Substitutions in a minibinder against a DUF2147 protein

The target was a DUF2147 domain-containing protein from Gammaproteobacteria: MKYLISLALTLFPISSFAMVDEYQLEQLIGWTLLESKQIEGYITESGERSDDFEGCDFDMRVFFTDGTTVTCNSYGYQYAFMPKALIFGKSVNYKGKQFTLYKMLVQNQLYDIN

The starting binder had 71 residues: QLFFKDENGKSNFQILEELVKENGKPSGSEDDEFVVDYITEKIEEKKLHKKLKKIKKKLVKKGLLPPFFLQ

Folding the sequences together gives this model.
Amino acid sequence: MKYLISLALTLFPISSFAMVDEYQLEQLIGWTLLESKQIEGYITESGERSDDFEGCDFDMRVFFTDGTTVTCNSYGYQYAFMPKALIFGKSVNYKGKQFTLYKMLVQNQLYDIN
Amino acid sequence: QLFFKDENGKSNFQILEELVKENGKPSGSEDDEFVVDYITEKIEEKKLHKKLKKIKKKLVKKGLLPPFFLQ
């Protein structure tokens, strides 16, 4: 009897999926999915390096496996090892010039990037 | 590979940020209004984040906050 309850708890692992929620999808209205990349690691503004992803801080540089980088322009914490990043773009016009703004989605977190 | 930057090392966002700071008032264009609002909101977010970070560091140094608040 006492081992059946303990065994049942071990057979039903609580899985937490990092899912994109509706509020994050709403923030992407009018944005175009441009690329899918694999995060390799990051370097902080002070030069601290890691081979995982711990979210963004302003001016932190994130490196992808294809040798490209982006710079964080927002703050948020999460932990993931070599997670997939989805890069979004939005073309805007200001004072007669065209610019592209970028966002990066990692699991359930959306970041502004440069 | 493209790094989202011009030949001077400035991103599209950095160029826009400078332009909005110089010309800040909306022109009445809907496109200009969106850009001004988007850029201004980010400028204020960065300013607040930097200010909060300084306050957190002072409070941790004084023993008034646990160090994990600096993450």

The site spanned several target strands and adjoining loops. The binder's first helix lay against target Y94 and F99, while its second ran from Y94 past D112 to D57 and F58. All structures and binding effects here were computed, not measured, and could be mistaken.

Each mutant was built on the working design, the best so far, and compared with it. Substitutions always refer to the binder.

The first mutant combined L16I, K25I, D31A and E45D. L16 had packed on target Y94 and F99, and E45 on F58; K25 and D31 only grazed the target. Once these were introduced, predicted binding became far weaker. No reliable pose emerged to explain why, and the starting binder remained the working design.

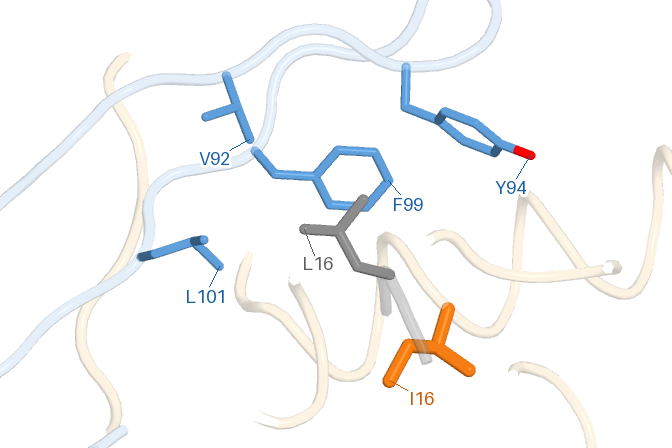
L16I near target Y94 and F99, with the old side chain gray, the new one orange and target residues blue. Here and below, any dashes link polar atoms that lie close in one sampled model; the text goes by what most predictions agree on, which may be fewer bonds.

Next came S11T, I15V, L16S and Y38F. S11 had touched target N114 and I15 had touched F99, while Y38 lay on W31 and L101 and hydrogen-bonded to D112. Applied together, they were predicted to be detrimental. T11 and V15 lost contact, S16 no longer reached Y94, and F38 lacked the hydroxyl for D112. Any of these losses could have contributed.

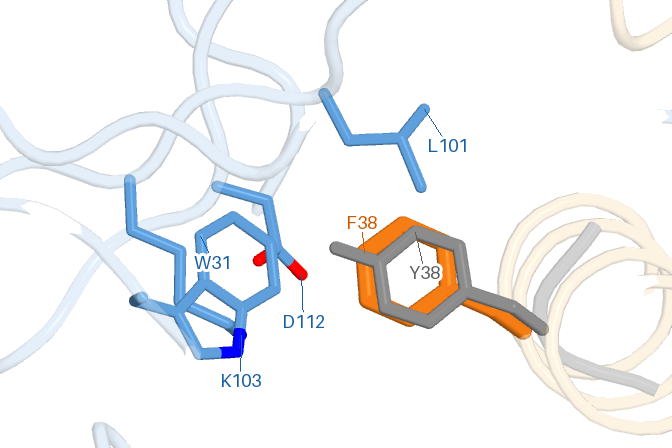
Y38F beside target W31, L101 and D112.

L16E, N23S, K25M and D32E surrounded the target's Y94 and K95. N23 had packed on K95, and D32 had touched Y94 and bonded to the K95 backbone. Under these substitutions, modelled affinity moved downward. The pose shifted, E16 left the aromatic rings, and both K95 contacts disappeared. A carboxylate was probably a poor substitute for leucine on that hydrophobic patch.

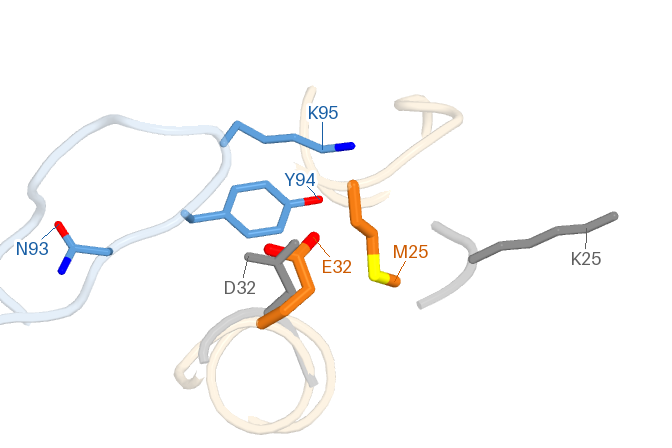
D32E and K25M near target Y94 and K95.

Another mutant carried F4Y, V35F, E45V and H49G. F4 had no steady partner, V35 sat on target V92 and Y94, E45 on F58, and H49 bonded to D57 while packing on F58 and Y75. With these in place, the binder became much weaker in the prediction. F35 kept the same partners, but V45 and G49 merely brushed F58, suggesting that this stretch of helix had lost its hold.

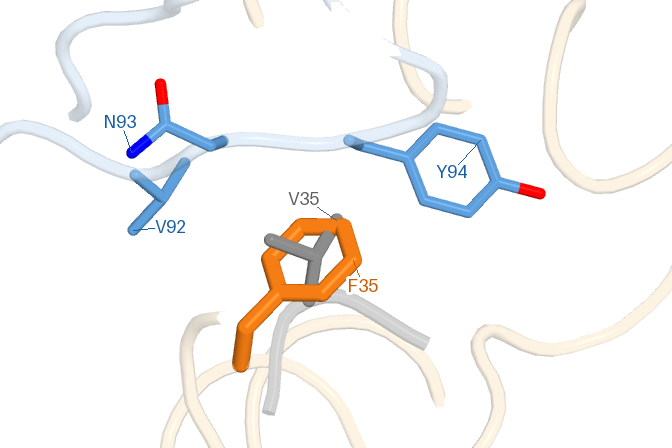
V35F beside target V92 and Y94.

F4L, L16K, Y38N and K53I altered the free F4, the packing residues L16 and Y38, and the salt bridge from K53 to target D57. The set was predicted to be severely detrimental. Without a dependable pose I could only suspect the combined loss of hydrophobic surface and a charge pair.

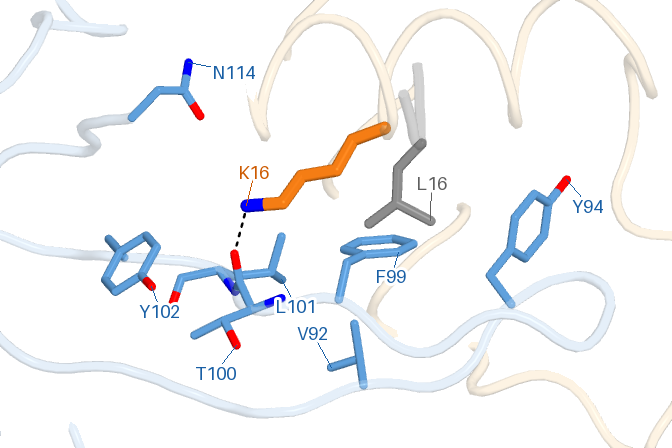
L16K near target Y94, F99 and L101.

L19Y, K42H, H49L and Q71E followed. L19 had packed on target Y94 and F99, K42 had bonded to the N73 backbone and paired with D112, H49 had bonded to D57, and Q71's backbone to Y75. Computed affinity fell sharply, and the binder could not be placed with confidence. Histidine, shorter than lysine and mostly neutral, may have served D112 poorly.

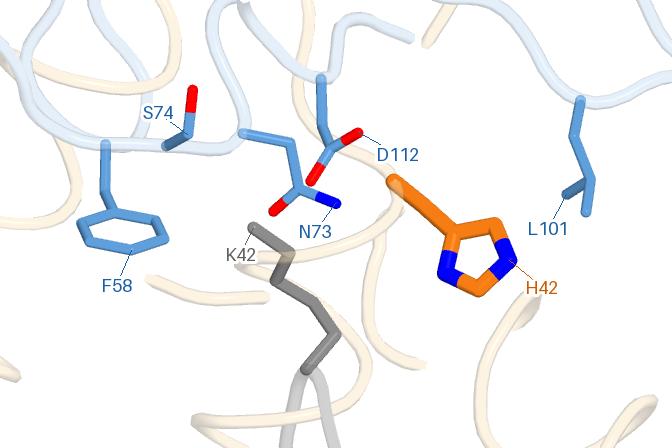
K42H, laid onto the earlier design's pose, near target N73 and D112.

I15F, L16I, L19A and D31N changed three residues resting on target F99, two of which also touched Y94, plus one skimming N93. Once they were introduced, the binder became weaker in the model. F15 stayed on F99, but I16 kept only F99 and A19 only Y94. The leucines' ability to span both rings seemed to matter.

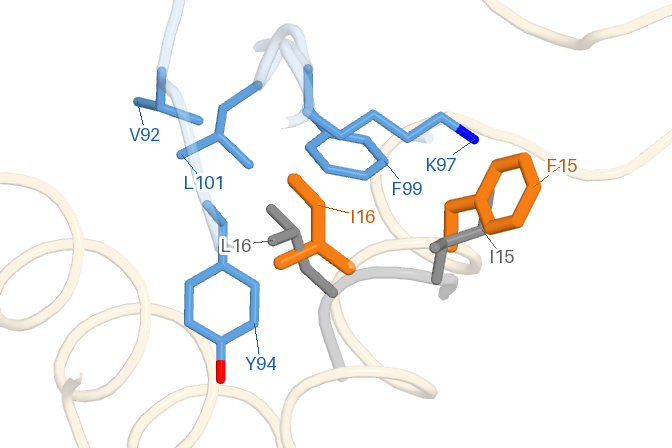
L16I and I15F beside target Y94 and F99.

Q1L, K5W, H49F and Q71F involved two largely unengaged N-terminal residues, H49 with its bond to target D57, and Q71 at Y75. They were predicted to hurt binding. L1 and W5 made only glancing contacts, and F71 traded a hydrogen bond for packing. F49 still lay on F58 and Y75 but could not bond to D57, hinting that a ring alone was insufficient.

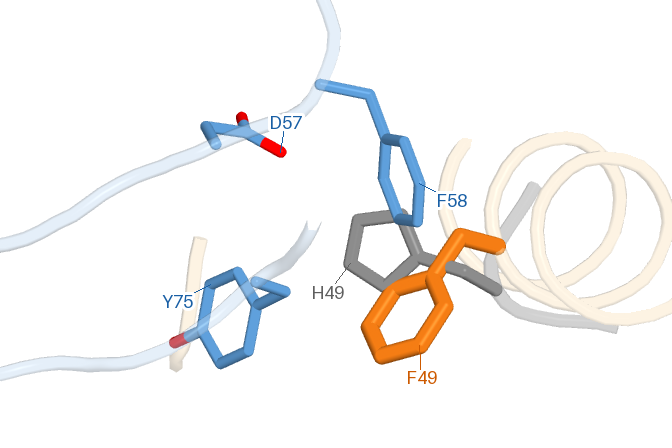
H49F beside target D57, F58 and Y75.

Then came N12S, I15N, D32E and K42R. N12 and I15 had rested on target F99, D32 at Y94 and K95, and K42 at N73 and D112. Under these substitutions, predicted affinity moved upward, and this mutant became the working design. S12 bonded to the T100 backbone, N15 stayed on F99, and R42 preserved the lysine's contacts. E32 added a salt bridge to K95, and binder K46 gained one to D59. The new polar links plausibly helped, though none was tested alone, and D32E had earlier appeared in a losing mutant.

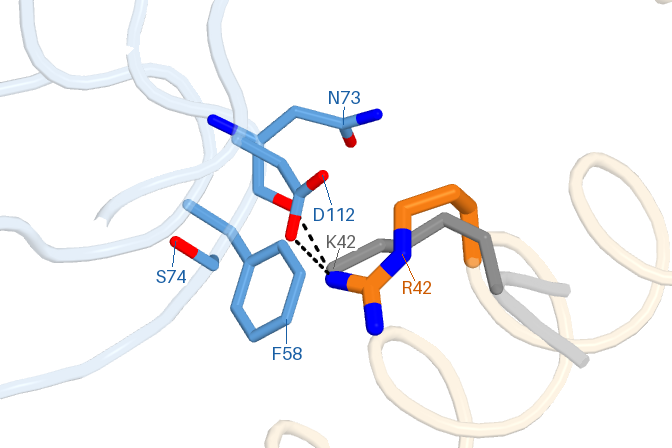
K42R beside target N73 and D112.

On this background came L2Y, F13L, F34A and Y38F. L2 had grazed target T69, F13 packed on N114, F34 on K90 and V92, and Y38 bonded to D112. With them, the binder became weaker by prediction. Y2 found Y102 and L13 touched N73 and N114, but A34 lost contact and F38 kept only L101. Those losses apparently outweighed the gains.

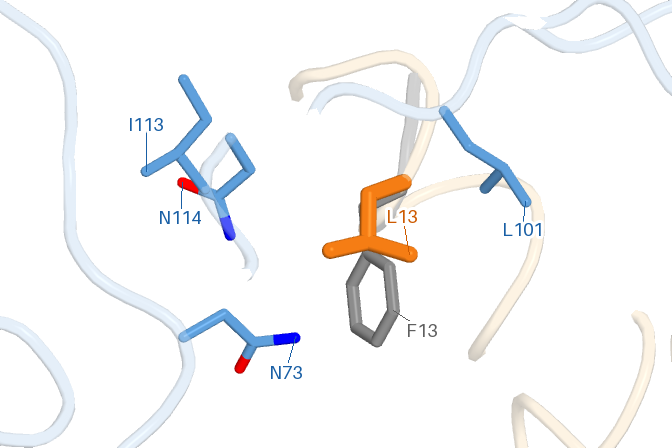
F13L near target N73 and N114.

F13Y, V35A, K57R and K61A changed the residue on target N114, the valine on V92 and Y94, and two lysines away from the interface. Applied to the binder, they were predicted to be beneficial, and all four were carried into the working design. Y13 packed on N73, L101 and N114, A35 kept Y94, and R57 and A61 stayed unengaged. Elsewhere, binder F3 met Y102, L16 reached L101 and D31 bonded to the N93 backbone. The helices may have seated better, but no single substitution could be credited.

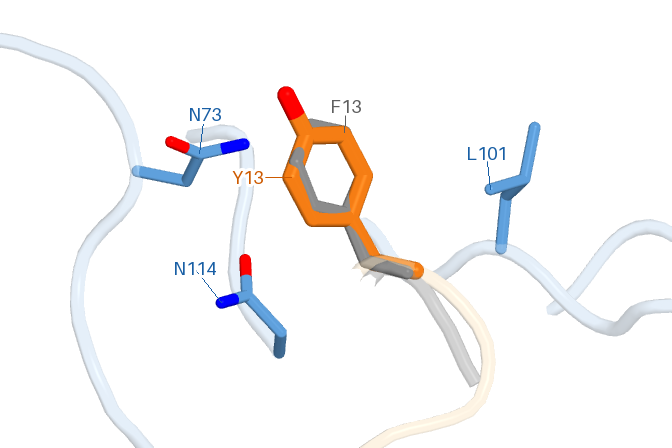
F13Y beside target N73, L101 and N114.

F3W came with Y13F, Y38F and R42K. F3 had nestled among target V70, I87, Y102, I113 and N114, Y13 lay on N73, L101 and N114, and Y38 and R42 both held D112. Modelled affinity moved downward. F13 and K42 retained their partners, but W3 moved to E35, K37 and T68, and F38 again lost its hydrogen bond. Tryptophan was perhaps too bulky for the phenylalanine's niche.

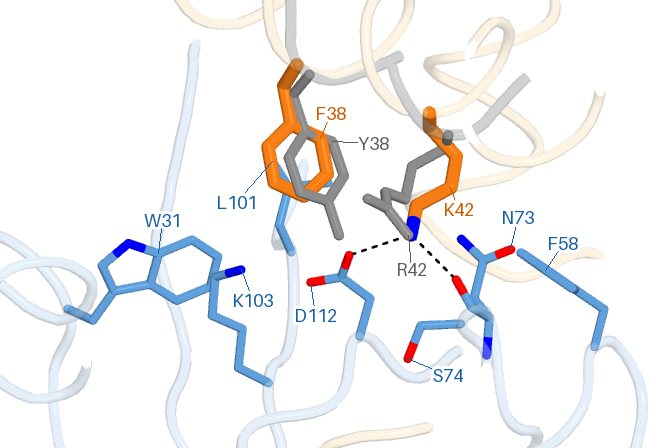
R42K and Y38F near target N73, L101 and D112.

In Q1R, L16K, E32F and E45V, the outgoing Q1 had bonded to target T69, L16 had covered Y94, F99 and L101, E32 had paired with K95, and E45 had brushed F58. Once these were introduced, expected binding became far weaker. The pose shifted, R1 and K16 disengaged, and F32 kept only Y94. Charge at position 16 again looked unsuitable, here compounded by a lost salt bridge.

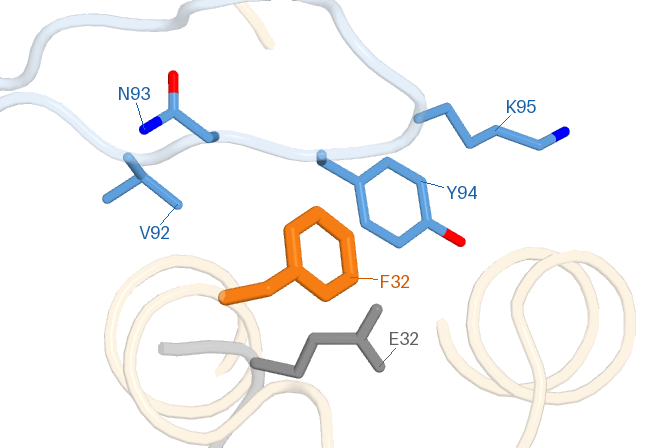
E32F beside target Y94 and K95.

Q1K, L19R, V20N and E45L changed positions 1 and 45 again, along with L19 on target Y94, K95 and F99, and V20 on Y94. They were predicted to be strongly detrimental. K1 lost the T69 bond. R19 and N20 both made new hydrogen bonds to Y94, but R19 lay close to the like-charged K97. Those bonds probably could not repay the repulsion and the cost of stripping water from polar groups.

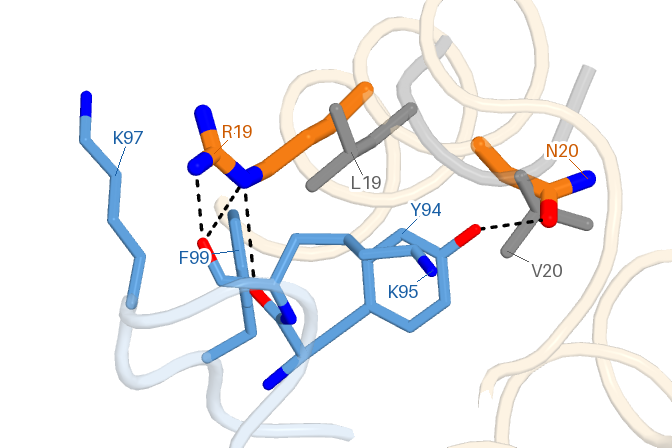
L19R and V20N near target Y94, K95 and K97.

L2D, S12Y, Y13L and E32M replaced residues that had engaged, respectively, target K37 and I87, T100, the surface around L101, and K95. Computed affinity dropped steeply. D2 paired with R61, but Y12 lost the T100 bond, L13 kept only N114, and M32 touched K95 without bonding. The first helix likely fitted less well with tyrosine in place of the small serine.

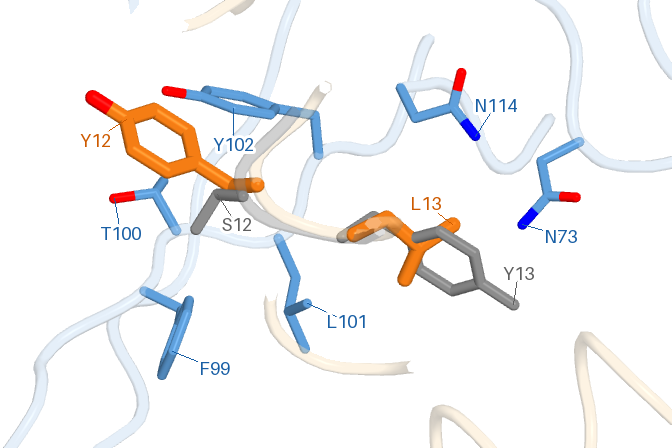
S12Y and Y13L near target T100, L101 and N114.

L2E, F3V, F34A and R42E altered the N-terminal pair packed around target I87, the ring on K90 and V92, and the arginine paired with D112. With these introduced, the binder became much weaker in the model. E2 found R61 and V3 made a backbone bond to T69, but V3 had left the niche and A34 touched nothing steadily. E42 faced D112, presumably turning attraction into repulsion.

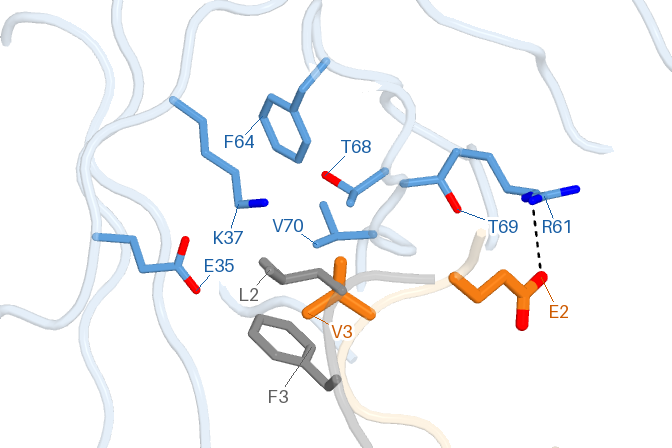
F3V and L2E near target R61, T68 and T69.

L16R, N23G, F34Y and H49R changed residues lying on target Y94, K95, V92 and D57, respectively. Applied together, they were predicted to be very harmful. R49 formed a salt bridge with D57 and Y34 packed on K90 and L101, but G23 lost contact and R16 left Y94, as did binder V20. Disruption around Y94 seemed the likeliest cause.

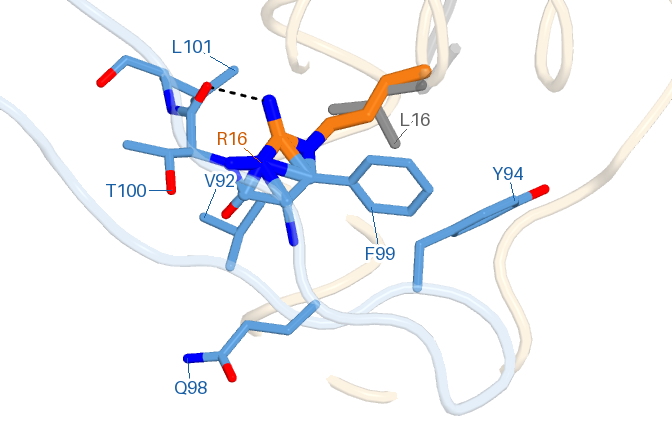
L16R near target Y94, F99 and L101.

L2K, D31N, V36E and K53R replaced residues that had packed on target K37 and I87, bonded to N93, packed on Y94 and paired with D57, respectively. Under them, predicted affinity moved far downward. R53 kept its salt bridge and N31 its backbone bond, but K2 disengaged, E36 exchanged packing on Y94 for a hydrogen bond, and binder E32 lost its K95 salt bridge. Once more, charge seemed a poor replacement for hydrophobic contact.

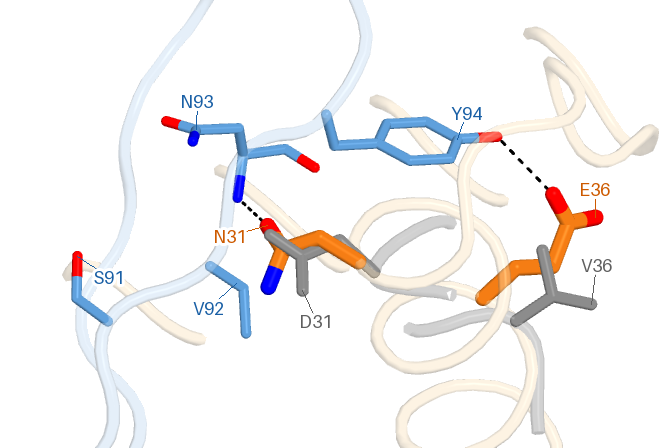
D31N and V36E near target N93 and Y94.

The best design overall carried N12S, F13Y, I15N, D32E, V35A, K42R, K57R and K61A. It was predicted to bind better than the start, with a confidently modelled interface: QLFFKDENGKSSYQNLEELVKENGKPSGSEDEEFAVDYITERIEEKKLHKKLKKIKRKLVAKGLLPPFFLQ

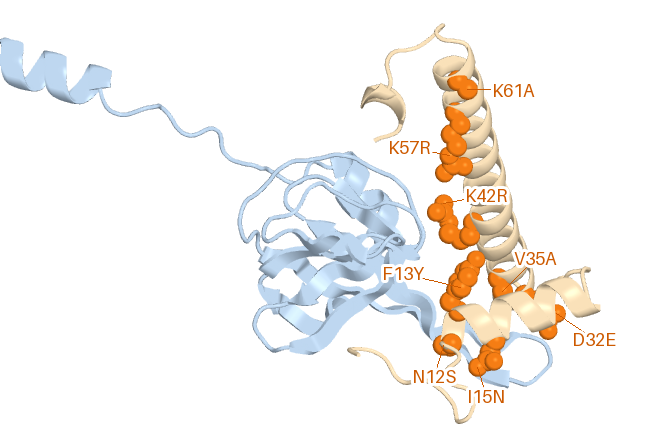
The final complex, target pale blue and binder pale orange, with side chains that differ from the start as orange spheres.

Because substitutions always came in groups, the preferences at single positions remained inferences. The predictions favored hydrophobic cover for target Y94 and F99: leucines at binder positions 16 and 19, supported by V20, A35 and V36. Every mutant that replaced L16 fared worse, even with isoleucine. They also favored binder F3 in the niche by target I87 and Y102, Y13 against L101 and N114, and F34 on K90 and V92.

Around that packing, the predictions favored matched polar partners: a small serine at 12 for the target's T100 backbone, D31 for N93, E32 for K95, the Y38 hydroxyl and a long positive side chain at 42 for D112, and K46, H49 and K53 for the patch from D57 to D59. They disfavored charged or polar residues at 16, 19, 20 and 36, an acid facing target D112, and shrinking the binder's aromatic contacts, even when the same mutant gained a hydrogen bond or salt bridge.